Scientist: The target is the flagellar secretion chaperone FliS: MYAQGIKEYQKVSTQTSIVDADPHRLVQLLFEGATSRISAAKGHIERKEYDKKSNQINSAINILGGLQESLNFDAGELAYNLERLYDYLIRRLFEANIRNDIGMLEEVNGLLMQIKSAWDEIRDQALQTMGNQRPA

The starting binder is a nanobody: QVQLVESGGGLVQAGGSLRLSCAASGFTRRILYINWFRRAPGKEREFVAAIFWRSDDEFYTDSVQGRFTISRDHAKNTVSLQMNSLRPEDTAVYYCAAGTPDLNDDDDYWGQGTRVTVSA

The predicted pose of the binder on its target:
């Protein structure tokens, strides 16, 4: 489901937990990174720190864009559904940033948590698919 | 090496128009979107407009909706911001920024900016 972009991130990263993570765990870390940045942006809005809020939201959008572009459409309908969902989440984050709308940020985080939960449930299948695509 | 270079700023009378350009180079991976931000004297940076590379969808902040138009030229790898009906409140340094797949949480890349001054 996720292929080349995720492995490129692992290759260039200097963070120890990322260097050793399998491809499934890398995707989990990316969801965690996105939700963490969205939560931070909520706090920045509450403190009227709008520059910092925009930095956090933009970083979250970049993570979601990376996940979207890393989709392997040979995985079938699920990849197309995720692509469309990522389109929605990215657009929603842009709107939340424009309007300083905490409710929109909470909506995006809720949906990301649902995607992550489903991703967690398919760990064995995901590792078989990712491993089979890349002999060294 | 990602490089973003803004141009097209200047001094213009209220009600006038300017066209800003953002030239992107050095991208080894896809551009997800290009944003325009602006910073007025003494204020924090604010979002102005964005265009998505895959869908060409456009977003605008409320204060520029209907007056500014963002567009891109795939062949030249540039994004333009056509600014019409300019007001003194639009006076700012305008920056472009590009969203790319980047998971390291490095500082955002910003060009030098291009100054727009709108006189009464």
């Amino acid at each position: 489901m996720y292929a080349q972009g995720i492995k490129e991130y692992q290759k260039v990263s200097t963070q120890t937990s990322i260097v050793d993570a399998d491809p499934h765990r890398l995707v989990q870390l990316l969801f965690e990174g996105a939700t963490s940045r969205i939560s931070a942006a909520k706090g920045h809005i509450e403190r009227k720190e709008y520059d910092k809020k925009s930095n956090q939201i933009n970083s979250a959008i970049n993570i979601l864009g990376g996940l979207q572009e890393s989709l392997n459409f040979d995985a079938g309908e699920l990849a197309y559904n995720l692509e469309r969902l990522y389109d929605y989440l990215i657009r929603r984050l842009f709107e939340a940033n424009i309007r300083n709308d905490i409710g929109m940020l909470e909506e995006v985080n809720g949906l990301l948590m649902q995607i992550k939960s489903a991703w967690d449930e398919i760990r064995d299948q995901a590792l078989q698919t990712m491993g089979n695509q890349r002999p060294a | 090496q990602v490089q973003l270079v803004e141009s097209g700023g200047g001094l213009v009378q209220a009600g006038g128009s300017l066209r800003l350009s953002c030239a992107a180079s050095g991208f080894t991976r896809r551009i997800l979107y290009i944003n325009w931000f602006r910073r007025a004297p003494g204020k924090e940076r604010e979002f102005v407009a964005a265009i998505f590379w895959r869908s060409d969808d456009e977003f605008y902040t409320d204060s520029v909706q209907g007056r500014f138009t963002i567009s891109r030229d795939h062949a030249k790898n540039t994004v333009s911001l056509q600014m019409n009906s300019l007001r003194p409140e639009d006076t700012a340094v305008y920056y472009c920024a590009a969203g790319t797949p980047d998971l390291n949480d490095d500082d955002d890349y910003w060009g030098q900016g291009t100054r727009v001054t709108v006189s009464a």

Where do they meet?

Colleague: The structures and binding effects here are all computed predictions, not measurements. Numbering runs sequentially along each chain, without an antibody scheme. The site is helical. Binder Tyr33, Asn35, Phe47, Ala50, Phe52 and Phe59 surround target Phe94, while binder Arg54 and Asp57 pair with target Glu83 and Arg91. CDR1 and CDR3 cover the target's stretch from Ser59 to Glu69, and CDR3 reaches its Tyr9. This design is our first template.

Scientist: Predict the consequence of A50L+D57W for target engagement.

Colleague: Probably much weaker engagement. In the template, Ala50 rests against target Phe94 and Asp57 forms a salt bridge with target Arg91. The mutant cannot be placed reliably, so its contacts are unknown. Crowding and the lost charge are both plausible causes.

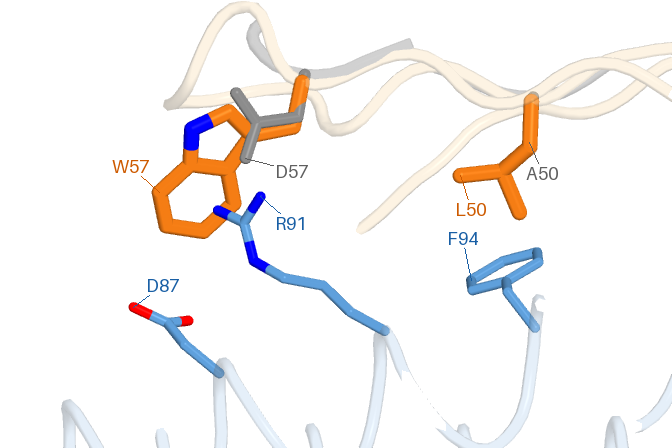
A50L+D57W laid onto the template's pose near target Asp87, Arg91 and Phe94, with old side chains gray, new ones orange and target residues blue. Dashes in these pictures mark polar contacts in a single prediction; the text follows the consensus of the predictions, so the two can differ.

Scientist: Suppose L103I were introduced. What would happen to binding?

Colleague: Probably little change, so the template stays. Binder Leu103 touches target Tyr9, Leu30 and Ile63. Isoleucine keeps the first two, trades Ile63 for target Ile18 and loses a backbone hydrogen bond to Tyr9. This hydrophobic patch seems to accept either shape.

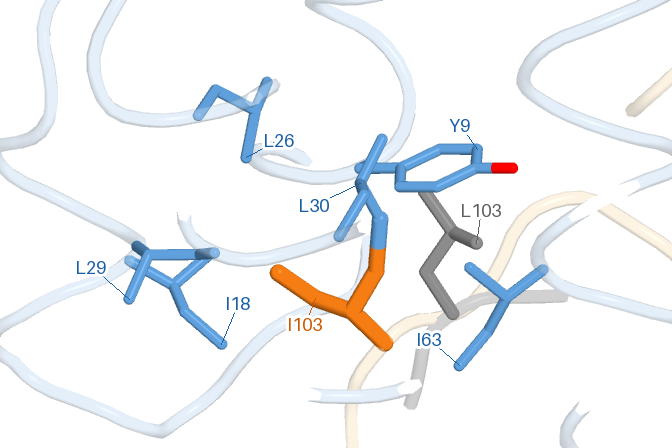
L103I among target Tyr9, Ile18, Leu30 and Ile63.

Scientist: Is binding lost, kept or gained with R54K+D105S?

Colleague: It's predicted to be kept at about the same level, and the template stands. Binder Lys54 preserves the salt bridge to target Glu83, though not arginine's packing. Binder Ser105 gives up a salt bridge to target Arg37 and only grazes its former hydrogen bond partner, Ser59, suggesting that those links add little here.

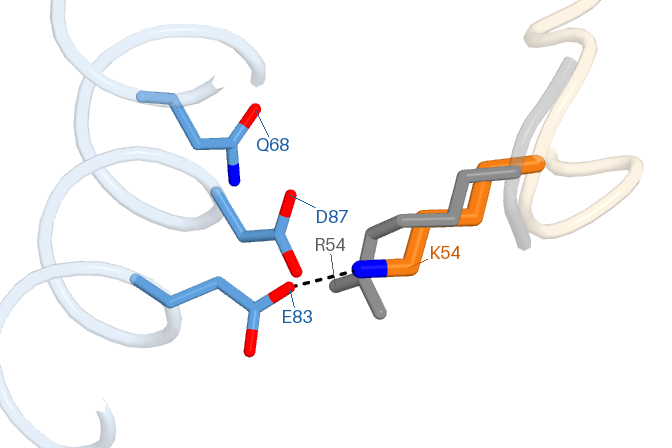
R54K near target Gln68, Glu83 and Asp87.

Scientist: With G99Q+D107G, does the binder become more or less sticky toward the target?

Colleague: Much stickier, by prediction, and this mutant becomes the template. Binder Gly99 hardly reached target Asn62, whereas glutamine's amide hydrogen bonds to it. Binder Asp107 had no stable partner, and its replacement just brushes Asn62. The pose also shifts: binder Arg29 takes over from Arg30 in the salt bridge to target Glu69 and bonds to target Tyr9. The new amide, a more flexible loop or both could be responsible.

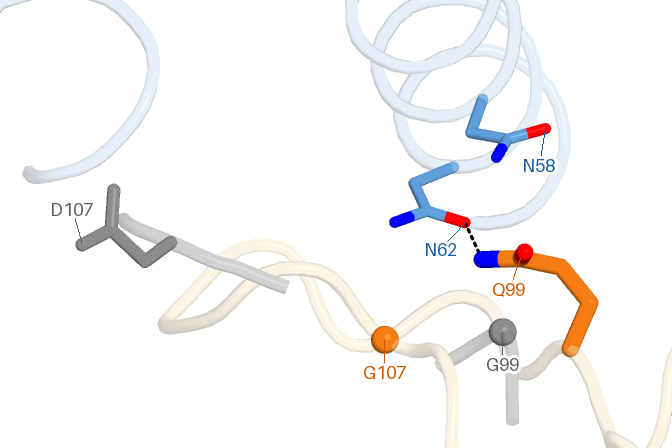
G99Q+D107G beside target Asn58 and Asn62.

Scientist: In which direction does P101T push binding?

Colleague: Upward, in the prediction, so the edit is carried forward. Binder Pro101 lay against target Gly65. Threonine keeps that contact and adds packing and a hydrogen bond with target Glu69, which proline has no donor to make. That may explain the gain, although neighbouring bonds also change: binder Thr100 gains one to target Asn62 while binder Gln99 loses its own.

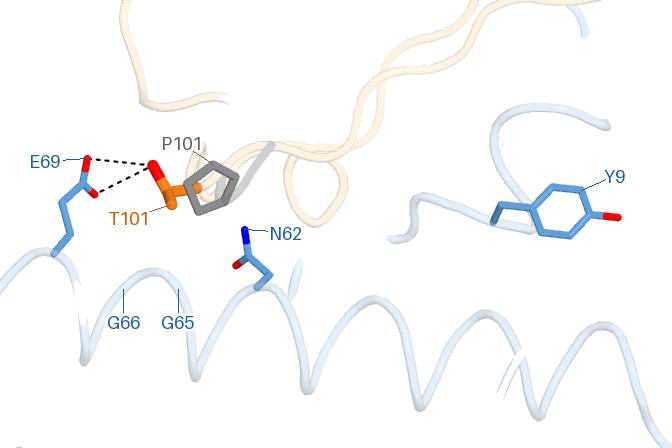
P101T with target Tyr9, Asn62, Gly65, Gly66 and Glu69.

Scientist: What do you predict for engagement with Y33F+D108L?

Colleague: Probably stronger engagement, and both edits join the template. Without its hydroxyl, the binder's ring at 33 stays on target Phe94 and exchanges target Ile61 for Ile90. Binder Phe52 moves off Phe94 onto target Asp87 and Ile90. Binder residue 108 only skims target Asn58, before and after. A better nonpolar fit is plausible, but removing the charge at 108 could also contribute.

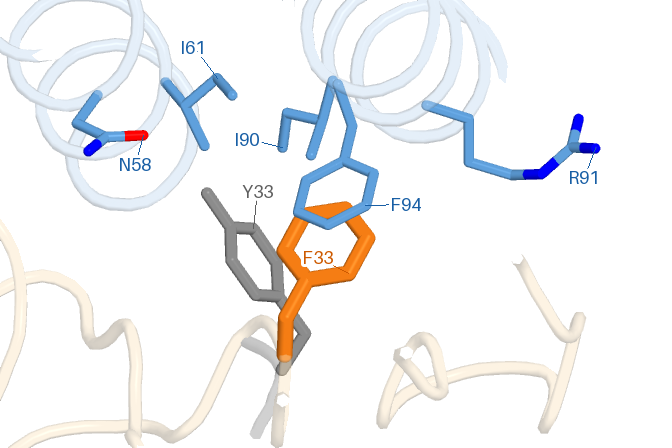
Y33F near target Ile61, Ile90 and Phe94.

Scientist: Suppose the binder carried A50V+D57Y. What would happen?

Colleague: Binding would probably weaken sharply, so neither edit is kept. Binder Val50 still meets target Phe94. Binder Tyr57 lies against target Arg91 and hydrogen bonds to target Glu95, but cannot replace the salt bridge. Like A50L+D57W, this mutant both enlarges 50 and removes the acid at 57, so the two explanations remain entangled.

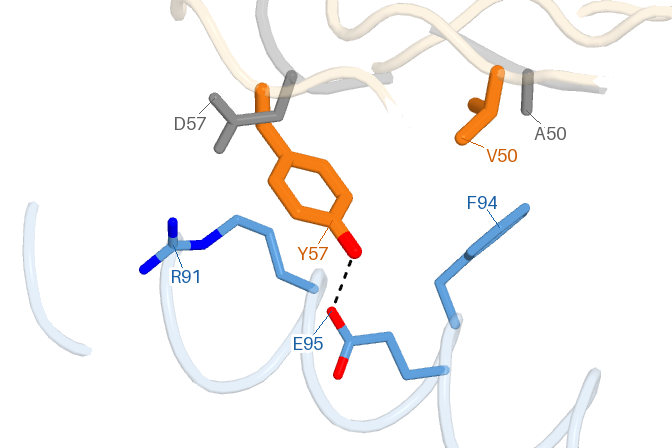
A50V+D57Y with target Arg91, Phe94 and Glu95.

Scientist: Is binding lost, kept or gained with R30K+N35Y?

Colleague: It's expected to stay about level, leaving the template unchanged. Binder Arg30 hydrogen bonds to target Gln68 and the Gly65 backbone, while lysine retains only the packing against target Glu69. Binder Tyr35 touches target Phe94, as asparagine did. New bonds from CDR3 to target Asn58 and Asn62 may offset the losses.

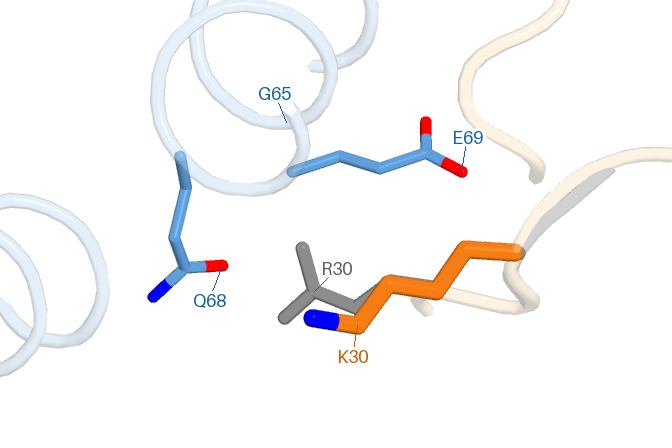
R30K beside target Gly65, Gln68 and Glu69.

Scientist: How sticky is the binder with L32H+R54L?

Colleague: Far less sticky, the prediction says, and the template holds. Binder residue 32 leaves target Ile61 and Gly65 for Ile90. Binder Arg54 had salt bridges to target Glu83 and Asp87, whereas leucine merely touches Asp87. A nonpolar side chain seems a poor match for that acidic pair, though the histidine may share the blame.

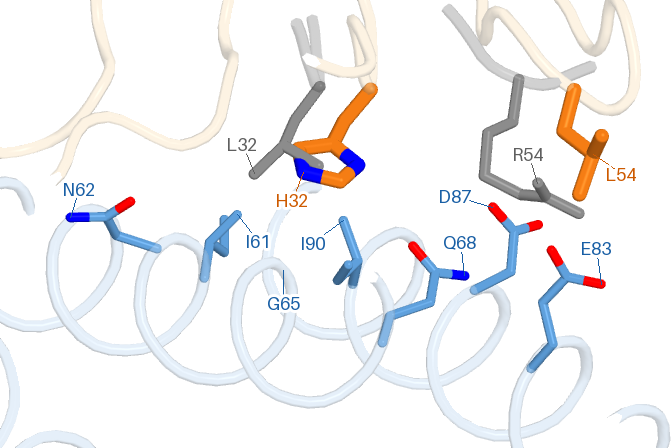
L32H+R54L with target Ile61, Gly65, Glu83, Asp87 and Ile90.

Scientist: Which way does R30T+F33K move binding?

Colleague: Steeply downward, as modelled, so it is set aside. Binder Thr30 bonds to target Glu69 in place of arginine's bonds to Gly65 and Gln68. Binder Lys33 keeps target Phe94 but loses Ile90, and binder Phe52 slips off Ile90 too. Putting a charge into a hydrophobic cluster is probably costly, but this pair doesn't isolate that effect.

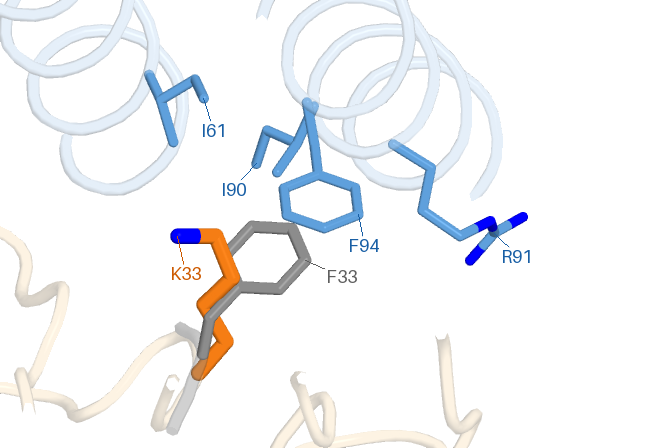
F33K among target Ile61, Ile90, Arg91 and Phe94.

Scientist: Predict the effect of L32N on engagement.

Colleague: Probably weaker engagement, so leucine stays. Binder Leu32 sits against target Ile61 and Gly65, while asparagine makes only glancing contact with them and with Asn62. An isoleucine and the bare helix surface at a glycine offer mostly nonpolar contact, which a polar amide presumably covers less well.

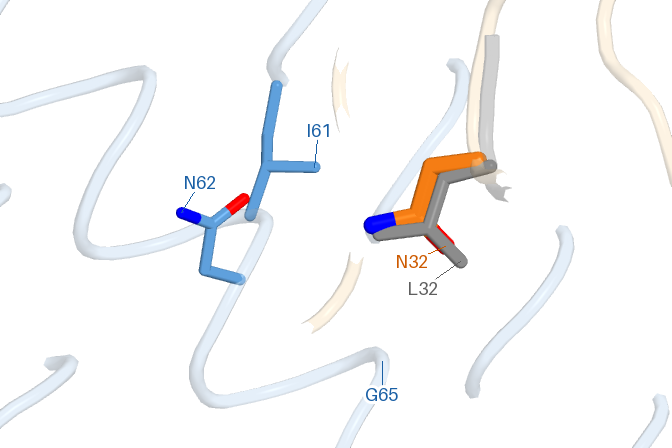
L32N near target Ile61, Asn62 and Gly65.

Scientist: If N35M+F52I were introduced, what would binding do?

Colleague: It would likely weaken a great deal, and the template is retained. Binder Met35 still touches target Phe94. Binder Phe52 spans target Asp87, Ile90 and Arg91, but isoleucine reaches only Arg91, and binder Leu32 loses its packing too. Since tyrosine at 35 was tolerated in another pair, the missing ring is the likelier cause, though methionine isn't cleared.

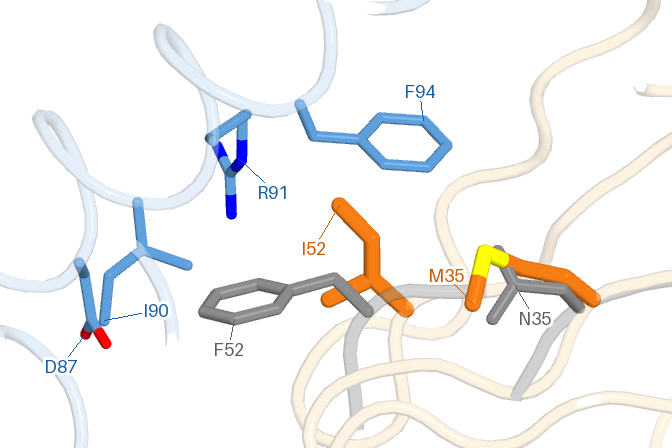
N35M+F52I with target Asp87, Ile90, Arg91 and Phe94.

Scientist: Is binding lost, kept or gained with R29Y+F59I?

Colleague: Predicted binding declines heavily, so both edits are dropped. Binder Arg29 forms salt bridges with target Glu8 and Glu69 and a hydrogen bond with Tyr9; tyrosine scarcely reaches Glu8. Binder Phe59 covers target Arg91, Phe94 and Ile98, whereas isoleucine meets Phe94 and Glu95. Two separate parts of the interface suffer, and either could matter.

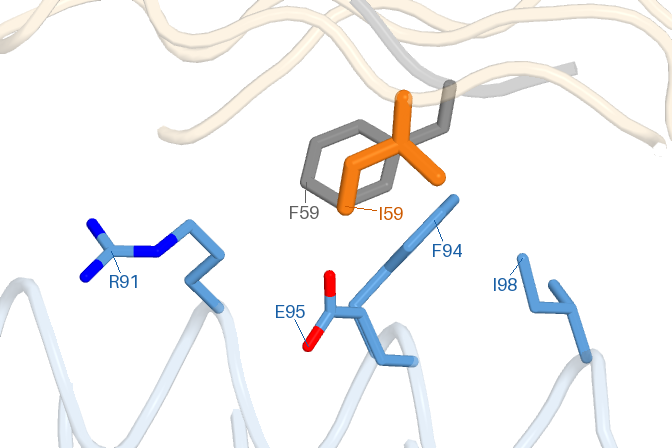
F59I beside target Arg91, Phe94, Glu95 and Ile98.

Scientist: Does F33V make the binder more or less sticky?

Colleague: Less sticky, by prediction, so the template keeps Phe33. Valine touches target Phe94 but not Ile90. Its neighbours change as well, with binder Leu32 losing target Ile61 and binder Phe52 moving from target Asp87 and Ile90 to Phe94. Being hydrophobic is apparently not enough here without the reach of a ring.

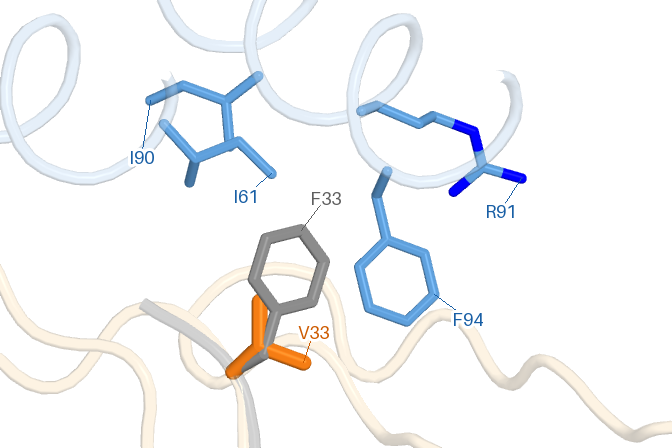
F33V among target Ile61, Ile90, Arg91 and Phe94.

Scientist: In which direction does F59L push binding?

Colleague: Far downward, as computed, and the template is unchanged. Like isoleucine, binder Leu59 contacts target Phe94 and Glu95 and gives up Arg91 and Ile98. This time the edit is alone, so replacing this phenylalanine is enough for a large predicted loss. Its broad, flat face probably spans successive helix turns in a way neither branched side chain can.

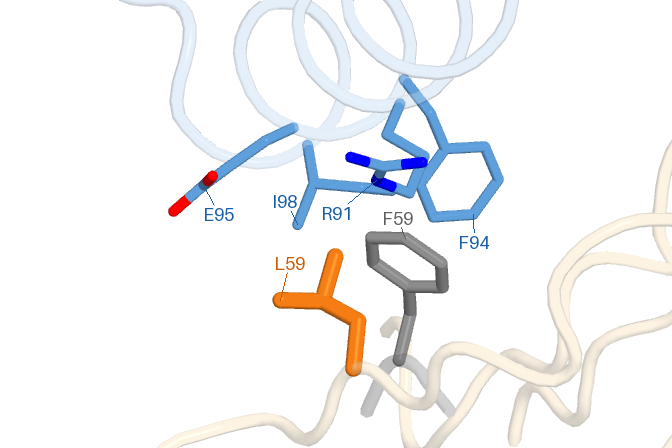
F59L beside target Arg91, Phe94, Glu95 and Ile98.

Scientist: Predict the consequence of D57E+D106S for engagement.

Colleague: Probably no real change, so the edits aren't adopted. Binder Glu57 keeps the salt bridge to target Arg91, with less packing, which suggests that charge matters more than length. Binder Ser106 loses a backbone hydrogen bond to target Asn58 and only brushes it and Asn55, while binder Gln99 picks up a bond to Asn58, perhaps compensating.

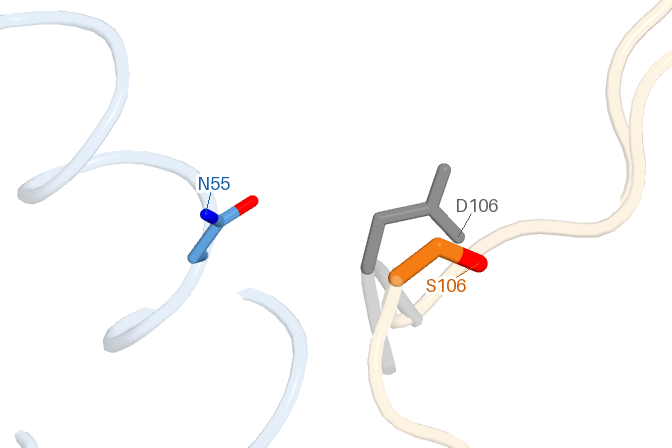
D106S near target Asn55.

Scientist: Which design ranks best overall?

Colleague: The template carrying Y33F+G99Q+P101T+D107G+D108L. It is predicted to bind far better than the start, with a confidently modelled interface. Its sequence is: QVQLVESGGGLVQAGGSLRLSCAASGFTRRILFINWFRRAPGKEREFVAAIFWRSDDEFYTDSVQGRFTISRDHAKNTVSLQMNSLRPEDTAVYYCAAQTTDLNDDGLYWGQGTRVTVSA

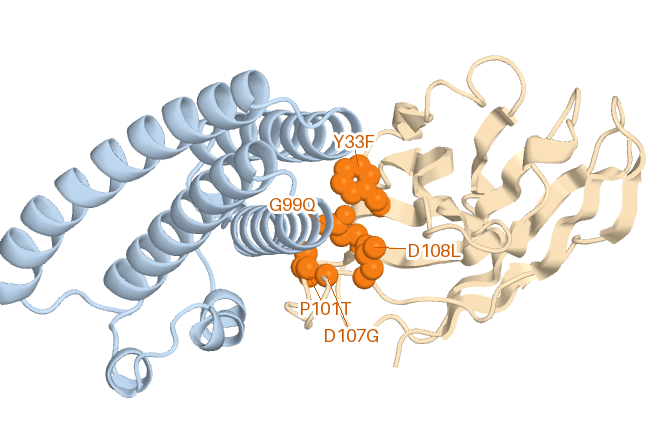
The whole final complex, with the target pale blue, the binder pale orange and side chains that differ from the start as orange spheres.

Scientist: What does this target want from a binder?

Colleague: The predictions favor aromatic cover over target Ile90, Arg91, Phe94 and Ile98. Single edits support binder Phe59 and Phe33, along with nonpolar Leu32 against target Ile61 and Gly65. The case for binder Phe52 rests on a paired edit.

Around that core, they favor complementary charges, again judging from pairs: on the binder, a base at 54 for target Glu83 and Asp87, an acid at 57 for target Arg91, and Arg29 for target Glu8 and Glu69. In CDR3 they favor hydrogen bonding, from Thr101 to target Glu69 and from Gln99, introduced alongside Gly107, to target Asn58 and Asn62.

Like-for-like swaps at binder positions 30, 54, 57 and 103 appear tolerated. The changes to avoid are trading the core rings for aliphatic or charged side chains, making position 32 polar, and enlarging Ala50 while replacing the acid at 57 with a bulky aromatic.